# Shaping a minibinder for a redoxin domain-containing protein

Target sequence, which may be a single domain of the protein: MSPKMHPGAKFPDVEVPQLGGGMLRLGKGRNGHDWQLVIVYRGKHCPVCTGYLKDLNAILPELNEIGIDLVAVSADAHDLAAEQIGEVAPDFDVGYDLSIPDMQALGLYITPPNDRMPVERPFAEPGMFVVNETGHVKMIDIANVPFLRPGVEWLVRGLKFVKGQTEPFPVTGSFGV

Starting minibinder, 70 residues: HRIDPAELSPREREAFLFFYGRAKAEYLAAKERLAATSEDDPDYEAVYADFSDKLDIYDQYALWYYEYFQ

Predicted complex (target, then binder):
Amino acid sequence: MSPKMHPGAKFPDVEVPQLGGGMLRLGKGRNGHDWQLVIVYRGKHCPVCTGYLKDLNAILPELNEIGIDLVAVSADAHDLAAEQIGEVAPDFDVGYDLSIPDMQALGLYITPPNDRMPVERPFAEPGMFVVNETGHVKMIDIANVPFLRPGVEWLVRGLKFVKGQTEPFPVTGSFGV
Amino acid sequence: HRIDPAELSPREREAFLFFYGRAKAEYLAAKERLAATSEDDPDYEAVYADFSDKLDIYDQYALWYYEYFQ
């Protein structure tokens, strides 16, 4: 059983190919944004995931306004990832080919291929990680279904509150860490 | 295709871990080559195909490791 990702932990070193070329490092803010919101989604076979990525795109300006970089990633190979992301046409960057060891390092639930799941690769079930300016995990949401995710308006309100504090908001859920 | 973890000898376990380590190293090397290759490079598709093959092998070893060593 993979170890649980704990709030306050250092975000693991995860780097994946990026749609459009180059590599995408997860857990490090970019382009003047000091925090990063990392979204792990199921992939092309999941229409609910497509809808959520569109919802995220709609709030991207509000995230950027408060210094939060948004990235998304799946286990899909390039062409499947590109097909799905072409439907979303996001203004945020998307990685692909997330490995099983990286999914395990993130503490994600993983659905392997089997006779009843006609996907070609194991895929990560949904994950959300908010990583602060020191590379430490501030907020976590890990689910085993695509419709147990924060509504994007709720998420934006929470992020504005947490990041807007004059003193750093405390890491919660850290008992025994 | 599947191996019962109770059926692995110490020697078989050592061999598995050696090949898992090699799969990881080959994946990381292929990833580095992909990172150094422009999408406009005529070799890009071959470099990506190699990376994708190495990733699939590495993932398979990770799945077996989870099943065998938990």

The site on this redoxin domain-containing protein has three parts. A strand-and-loop edge holds target Glu15, Pro17, Gly20, Gly21 and Met23. A more polar centre holds target His78, Tyr96, Asp97, Ser99 and Arg121, and beside it lies a nonpolar patch formed by target Ile100 and Pro101. The binder meets the edge with helix 1 and the following loop, and lays helix 2 across the centre and the patch.

All structures and binding outcomes here are computed, not measured. Each trial mutates the baseline, meaning the best design so far. Residues belong to the binder unless marked as the target's.

## Helix 2 and the polar centre

Q: Trial 1 changes Leu55 to Lys in helix 2 and Gln70 to Val at the chain's end. What happens?

A: Computed binding goes down. Leu55 rests against target Asp97 and Ser99. Lysine keeps both contacts and forms a salt bridge with that aspartate, but it also brings a positive charge close to target Arg121. Repulsion may offset the attraction, although Val70, which only grazes target Met1, could share the blame.

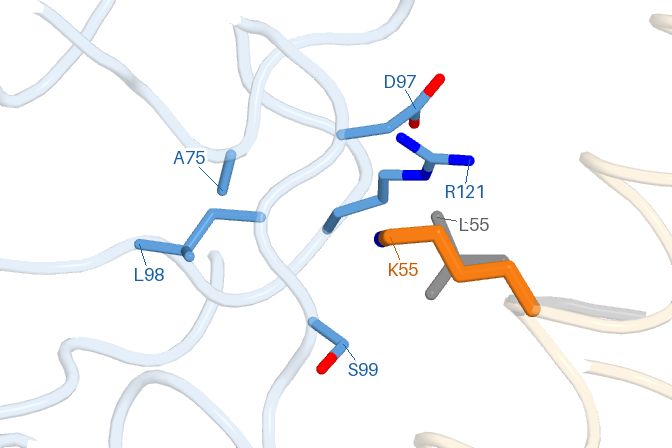
Leu55 to Lys, with the old side chain gray, the new one orange and target residues, including Asp97, Ser99 and Arg121, blue. Each close-up shows one of several predicted models, with close polar atoms joined by dashes; the description keeps to bonds found in a majority of the models.

Q: What follows in trial 2 from Phe51 to Leu and Tyr58 to Phe, both in helix 2?

A: Predicted binding is greatly reduced. The Phe51 ring lies against target Pro17 and Asp97, which the smaller leucine hardly reaches. Phe58 still meets target Pro101 without the hydroxyl, while Lys31 loses its packing against target Glu15. An underfilled space at position 51 is one plausible cause.

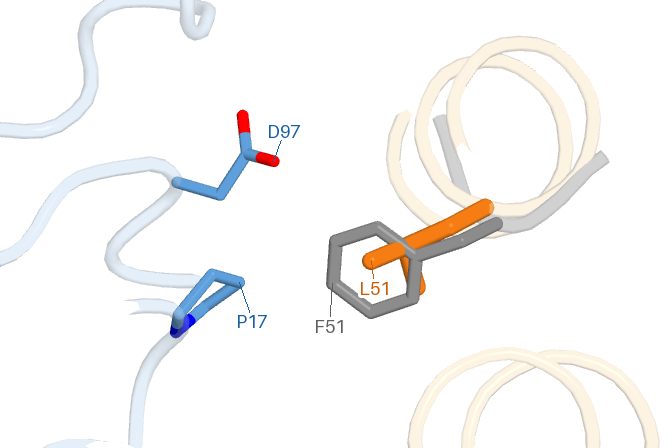
Phe51 to Leu beside target Pro17 and Asp97.

Q: How do Tyr48 to His and Ser52 to Tyr, a helical turn apart, fare in trial 3?

A: The modelled interface deteriorates sharply. Tyr48 fits against target His78, Tyr96 and Asp97, hydrogen bonding to the histidine's backbone and to the aspartate. The shorter His48 contacts and bonds only to target Tyr96. Tyr52 trades serine's hydrogen bond to target Arg121 for packing, and that arginine's salt bridge shifts from Asp56 to Asp59. The new contacts apparently cannot replace the original polar network.

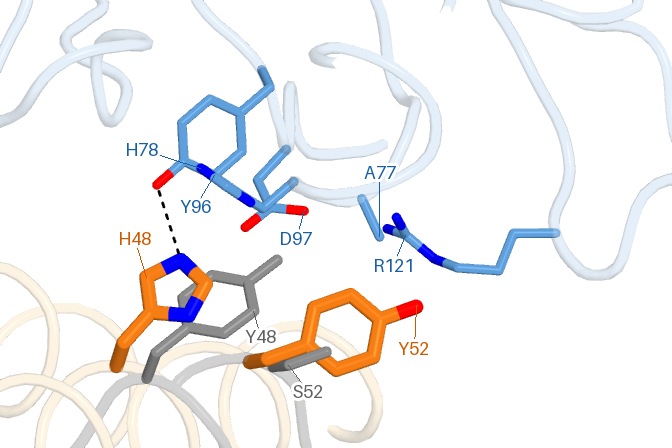
Tyr48 to His and Ser52 to Tyr among target His78, Tyr96, Asp97 and Arg121.

Q: Trial 4 pairs Tyr20 to Trp in helix 1 with Leu55 to His. What is the result?

A: Predicted binding is reduced. Position 20 loses its faint contact with target Pro101. His55 keeps leucine's neighbours and adds hydrogen bonds to target Arg121 and the target Asp97 backbone. However, Ser52 loses its bond to that arginine and Tyr48 its packing on that aspartate, so the new bonds may come at the expense of existing contacts.

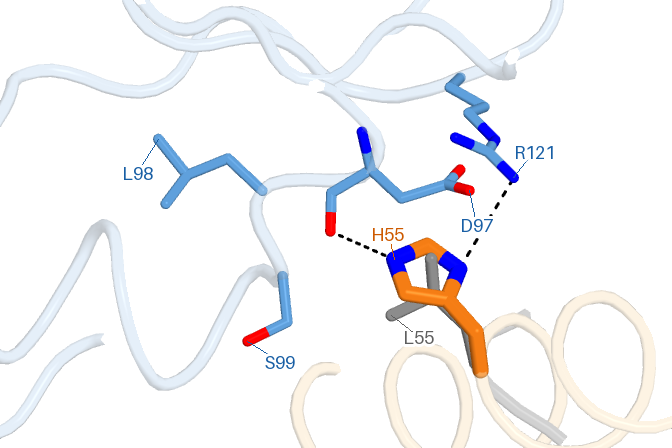
Leu55 to His near target Asp97, Ser99 and Arg121.

## The contact faces of both helices

Q: What do Ala35 to Trp in helix 1 and Ala62 to Trp in helix 2 do in trial 5?

A: Computed binding drops steeply, and the binder can no longer be placed reliably. Ala35 sits against target Met23, and Ala62 against target Ile100 and Pro101. One or both spots probably lack room for a large ring system where a methyl group fits.

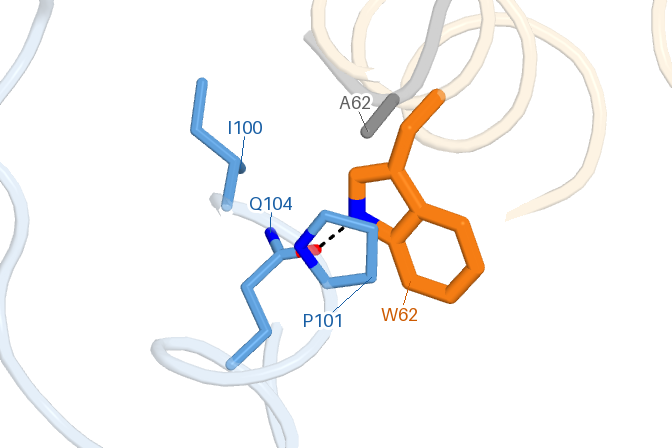
Ala62 to Trp with target Ile100, Pro101 and Gln104.

Q: Trial 6 combines Phe51 to Leu, Leu55 to Tyr and Ala62 to Ile. How does the complex respond?

A: The set is predicted to destabilize it severely, leaving no dependable bound arrangement. It removes bulk beside target Pro17 and adds bulk near target Ser99 and Ile100. This may spoil the fit of helix 2, but there are no trustworthy new contacts to show how.

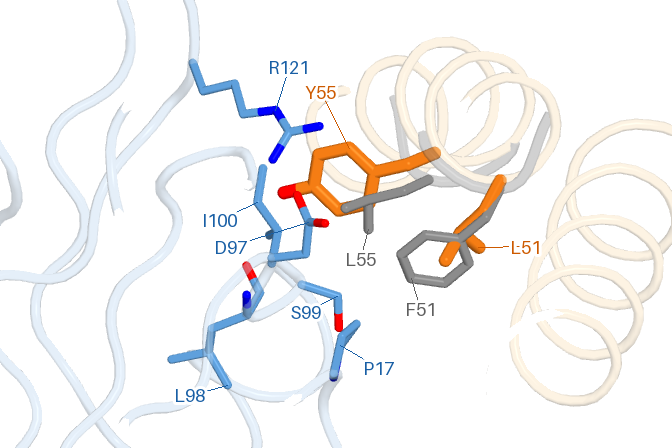
Leu55 to Tyr and Phe51 to Leu, laid onto the baseline pose near target Pro17, Asp97 and Ser99.

Q: What about Lys31 to His in helix 1, with Phe51 to Tyr and Leu55 to Asn, in trial 7?

A: Predicted binding is much reduced, and the binder's position is again uncertain. In the baseline, Lys31 hydrogen bonds to the backbone of target Glu15 and lies along target Met23. Histidine may lack that reach, and asparagine offers less nonpolar surface than leucine, but the three effects cannot be separated.

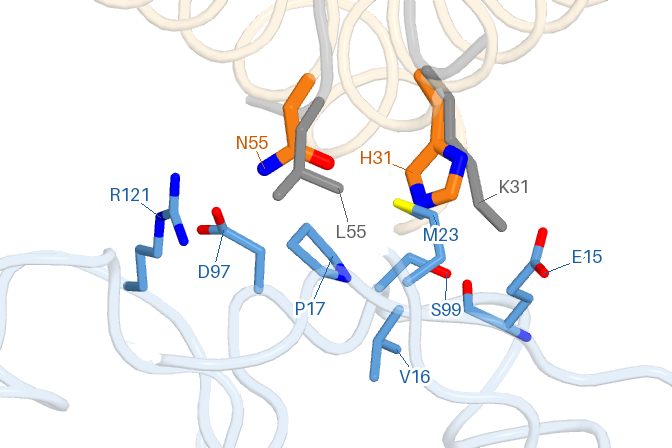
Lys31 to His and Leu55 to Asn, superimposed on the baseline pose near target Glu15, Met23, Asp97 and Ser99.

## The strand-and-loop edge

Q: Trial 8 makes Lys31 to Leu, Glu39 to Gln in the connecting loop, and Leu55 to Met. Which way does computed binding move?

A: It goes far down. Leu31 touches target Glu15, Pro17 and Met23, but its side chain cannot supply lysine's hydrogen bond. Gln39 leaves target Gly20 and Gly21 to bond with target His78. Met55 keeps leucine's partners, yet Tyr48 loses packing on target Asp97 and Ser52 its bond to target Arg121. The cost may be spread over both edge and centre.

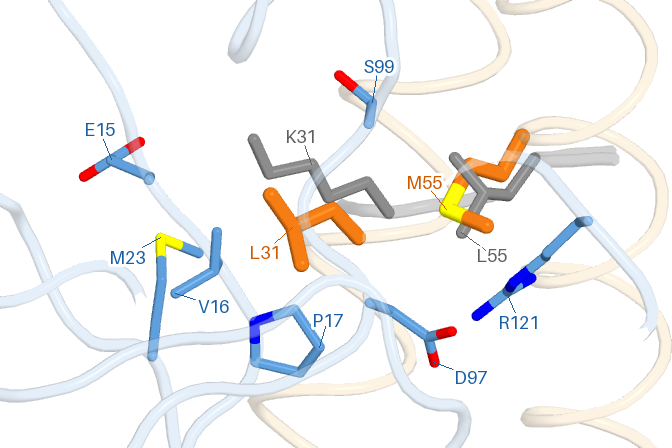
Lys31 to Leu and Leu55 to Met with target Glu15, Pro17, Met23, Asp97 and Ser99.

Q: What comes of Glu39 to Lys and Tyr58 to Phe in trial 9?

A: The modelled interface deteriorates markedly. Glu39 covers target Gly20 and Gly21 and bonds to the latter's backbone, whereas Lys39 merely touches target Gly21. Phe58 stays on target Pro101, but Asp59 loses contact with target Ser99, as does Ala62 with target Ile100. The fit seems to loosen in two separate regions.

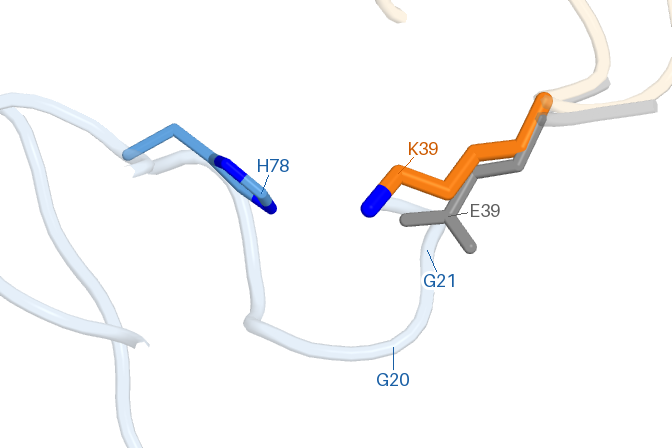
Glu39 to Lys beside target Gly20, Gly21 and His78.

## Around target Pro17, Asp97 and Arg121

Q: Trial 10 makes two conservative mutations, Phe51 to Tyr and Asp56 to Glu. What is their effect?

A: They are predicted to destabilize the complex. Tyr51 keeps the ring's contacts with target Pro17 and Asp97. Glu56 has aspartate's charge but loses its salt bridge to target Arg121, and Ser52's bond to that arginine also disappears. The extra length may misplace the carboxylate.

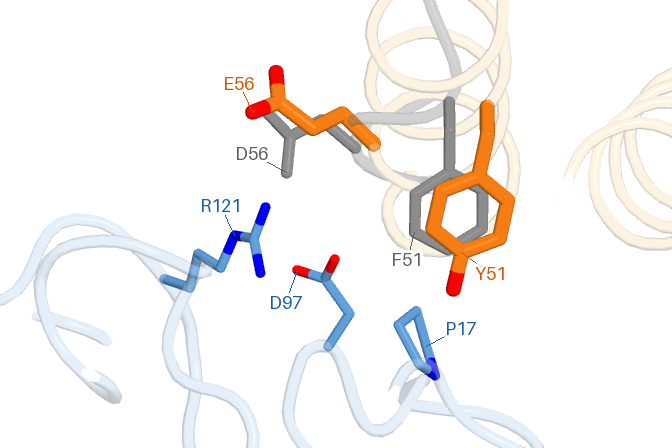
Phe51 to Tyr and Asp56 to Glu with target Pro17, Asp97 and Arg121.

Q: And Phe51 to Tyr with Asp56 to Ser and Tyr58 to Phe, in trial 11?

A: Computed binding goes down a long way. Both rings keep their partners, but the short, neutral Ser56 cannot form the salt bridge to target Arg121. Every trial so far containing Phe58 shows a large loss, which hints that the tyrosine hydroxyl matters. The contacts do not reveal why, and the mutation never appears alone.

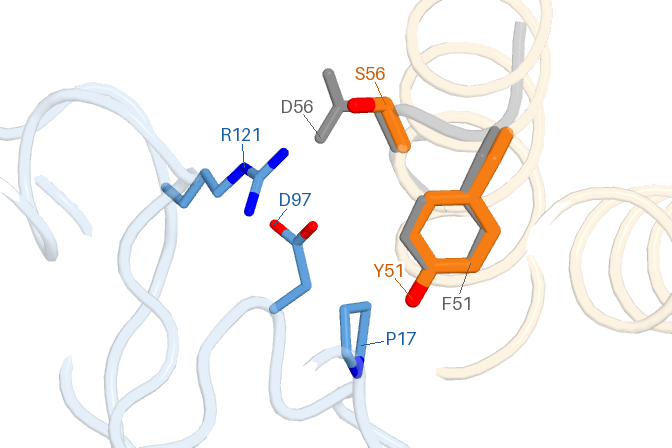
Phe51 to Tyr and Asp56 to Ser with target Pro17, Asp97 and Arg121.

Q: Trial 12 joins Lys31 to Arg with Phe51 to Tyr. What changes?

A: Predicted binding is essentially unchanged, and the starting design remains the baseline. Arg31 preserves lysine's backbone hydrogen bond and packing, and adds a salt bridge to target Glu15. Tyr51 keeps the same partners, while Tyr48 loses packing on target Asp97. Both replacements seem tolerated, though the extra salt bridge brings no net gain here.

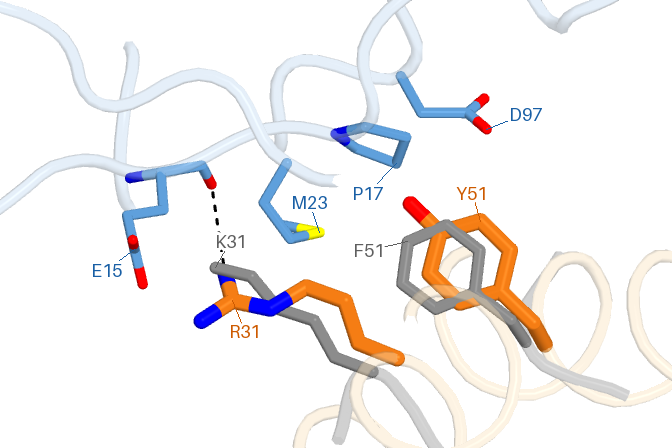
Lys31 to Arg and Phe51 to Tyr facing target Glu15, Pro17, Met23 and Asp97.

## The connecting loop and the length of helix 2

Q: How do Glu39 to Met and Tyr44 to Trp, early in helix 2, fare in trial 13?

A: Predicted binding is improved, and both mutations enter the baseline. Met39 gives up a backbone hydrogen bond but still lies over target Gly20 and Gly21. Tyr44 only brushes target Tyr96, whereas the larger Trp44 settles against target His78. The gain may come from this ring contact, from covering the glycines with an uncharged side chain, or from both.

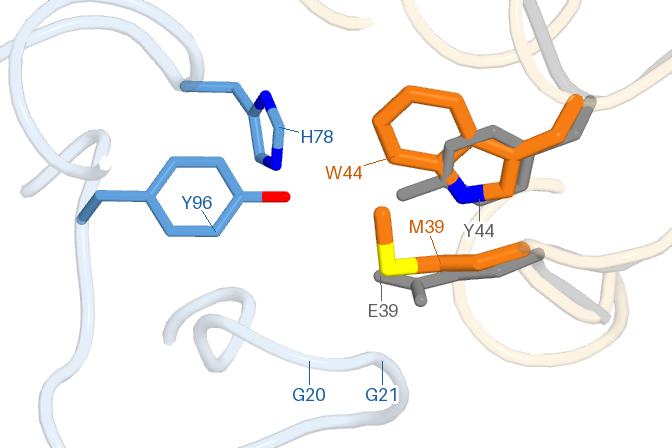
Glu39 to Met and Tyr44 to Trp near target Gly20, Gly21, His78 and Tyr96.

Q: Trial 14 introduces Phe51 to Tyr, Asp59 to Asn and Tyr66 to Ile along helix 2. What happens?

A: Computed binding goes up, and all three are carried forward. Tyr51 keeps phenylalanine's contacts. Asn59 retains the hydrogen bond to the backbone of target Ile100, though it no longer touches target Ser99. Position 66 switches from target Met1 to target Gln104. A neutral amide may be easier than a carboxylate to bury beside the nonpolar patch, but no single mutation can take the credit.

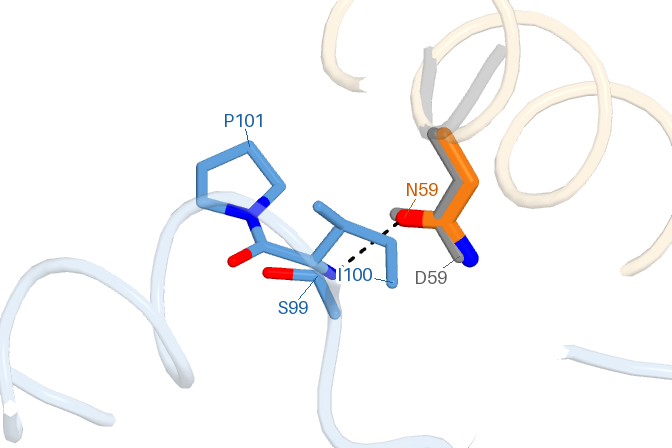
Asp59 to Asn beside target Ser99, Ile100 and Pro101.

Q: What follows from Ala35 to Leu and Asn59 to Glu in trial 15?

A: The modelled interface deteriorates badly. Leu35 extends from target Met23 to target Pro17 and Gly22, while Lys31 loses its contact with that methionine. Glu59 keeps the bond to target Ile100, but Ala62 loses contact with that residue. Crowding at position 35 and a longer, charged side chain at 59 are both plausible costs.

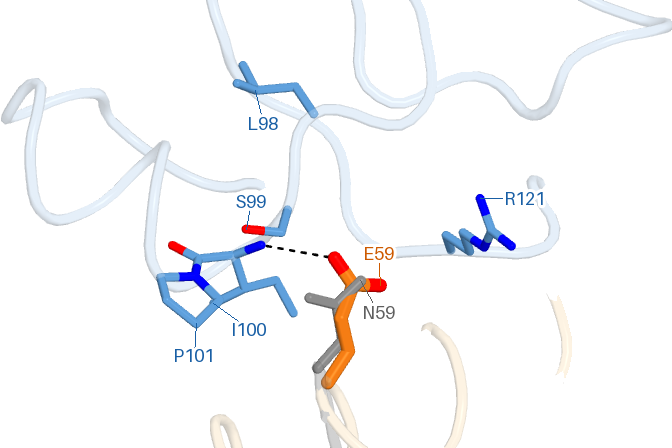
Asn59 to Glu near target Ser99, Ile100, Pro101 and Arg121.

Q: Trial 16 tests Tyr27 to Asp in helix 1, Trp44 to His and Leu55 to Ile. With what result?

A: Predicted binding is reduced. Position 27 loses a glancing contact with target Ser99, and Ile55 keeps leucine's partners. The smaller His44 makes no steady target contact, and Met39, which also reaches target His78 in this baseline, lets go of it. Uncovering that histidine probably contributes.

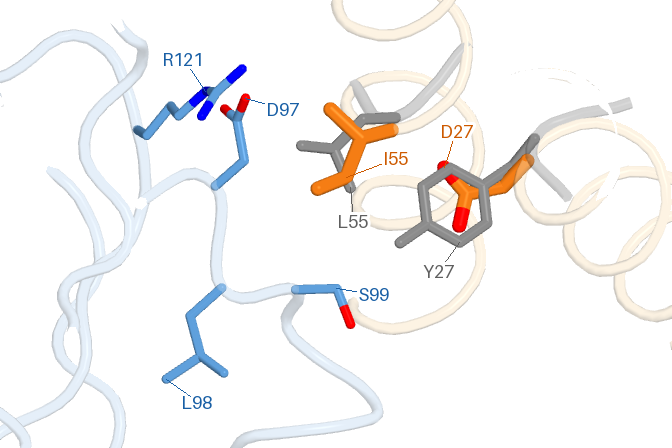
Leu55 to Ile and Tyr27 to Asp with target Asp97, Ser99 and Arg121.

Q: What do Met39 to Pro and Trp44 to Tyr do in trial 17?

A: The pair is predicted to destabilize the complex. Of methionine's partners, Pro39 keeps only target Gly21, and Tyr44 goes back to skimming target Tyr96. Tyr48 also loses packing on target Asp97, and Ser52 its bond to target Arg121. Neither mutated position now meets target His78, again suggesting that covering it is useful.

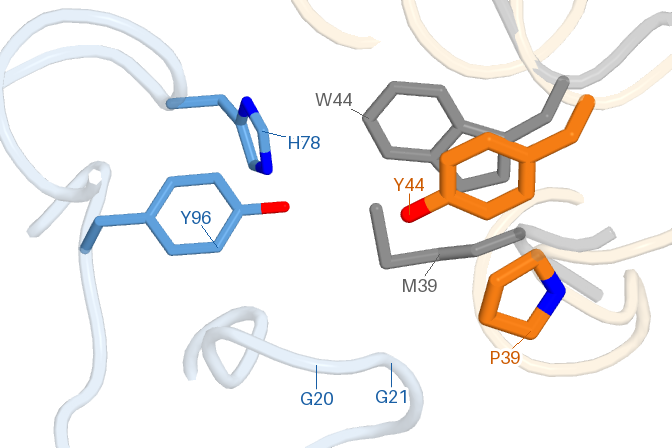
Met39 to Pro and Trp44 to Tyr near target Gly20, Gly21, His78 and Tyr96.

Q: Trial 18 changes Asp56 to Asn and Ala62 to Gly. How does it compare?

A: Computed binding stays about level, so the baseline is kept. Target Arg121 loses its salt bridge and its bond from Ser52, and Gly62 only skims the nonpolar patch. New contacts, from Leu34 to target Met23 and from Tyr58 to target Ser99, may compensate. The salt bridge thus looks dispensable here, so its loss may not fully explain trials 10 and 11.

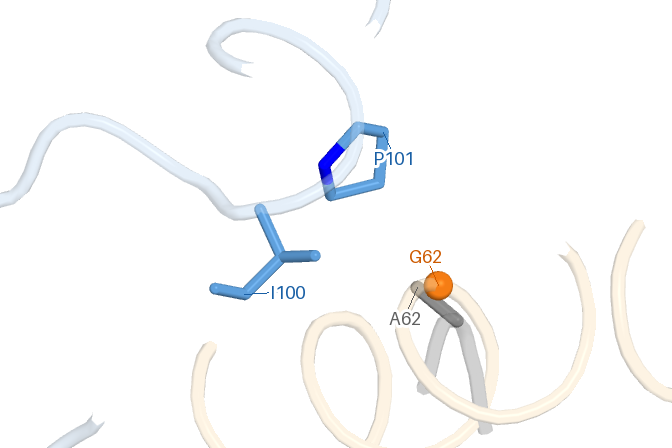
Ala62 to Gly beside target Ile100 and Pro101.

## The whole interface

The best design comes from trial 14. It carries Glu39 to Met, Tyr44 to Trp, Phe51 to Tyr, Asp59 to Asn and Tyr66 to Ile. Its predicted binding is greatly improved over the start, and its interface is modelled with confidence.

Final sequence: HRIDPAELSPREREAFLFFYGRAKAEYLAAKERLAATSMDDPDWEAVYADYSDKLDIYNQYALWYIEYFQ

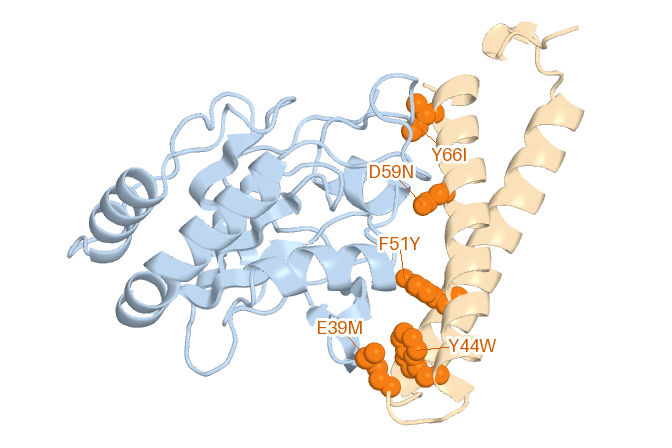
The final complex, with the target pale blue, the binder pale orange and side chains that differ from the start as orange spheres.

At the edge, the predictions favor a long hydrogen bond donor, Lys or Arg, at position 31 for the backbone of target Glu15. Leu34 covers target Pro17, and a small Ala35 meets target Met23. A flexible, uncharged Met39 and a large aromatic Trp44 together cover the target's glycine loop and His78.

In the centre, they favor Tyr48 for both packing and hydrogen bonding, Phe or Tyr at 51, and Leu55 against target Asp97 and Ser99. Short polar side chains at 52 and 56 face target Arg121, although a charge at 56 is not always needed. Toward the nonpolar patch, they favor Tyr58, a neutral Asn59 bonding to the backbone of target Ile100, and a small residue at 62. Leu63, Ile66 and Gln70 complete the interface on target Ile100, Gln104 and Met1.

The predictions argue against added bulk at 35 or 62, smaller side chains at 44, 48 or 51, Phe at 58, Glu at 59, and every tested replacement of Leu55. Because all mutations come in groups, these preferences are inferences. In several trials a new hydrogen bond or salt bridge accompanies lower computed binding, so weigh each added contact against what its neighbours lose.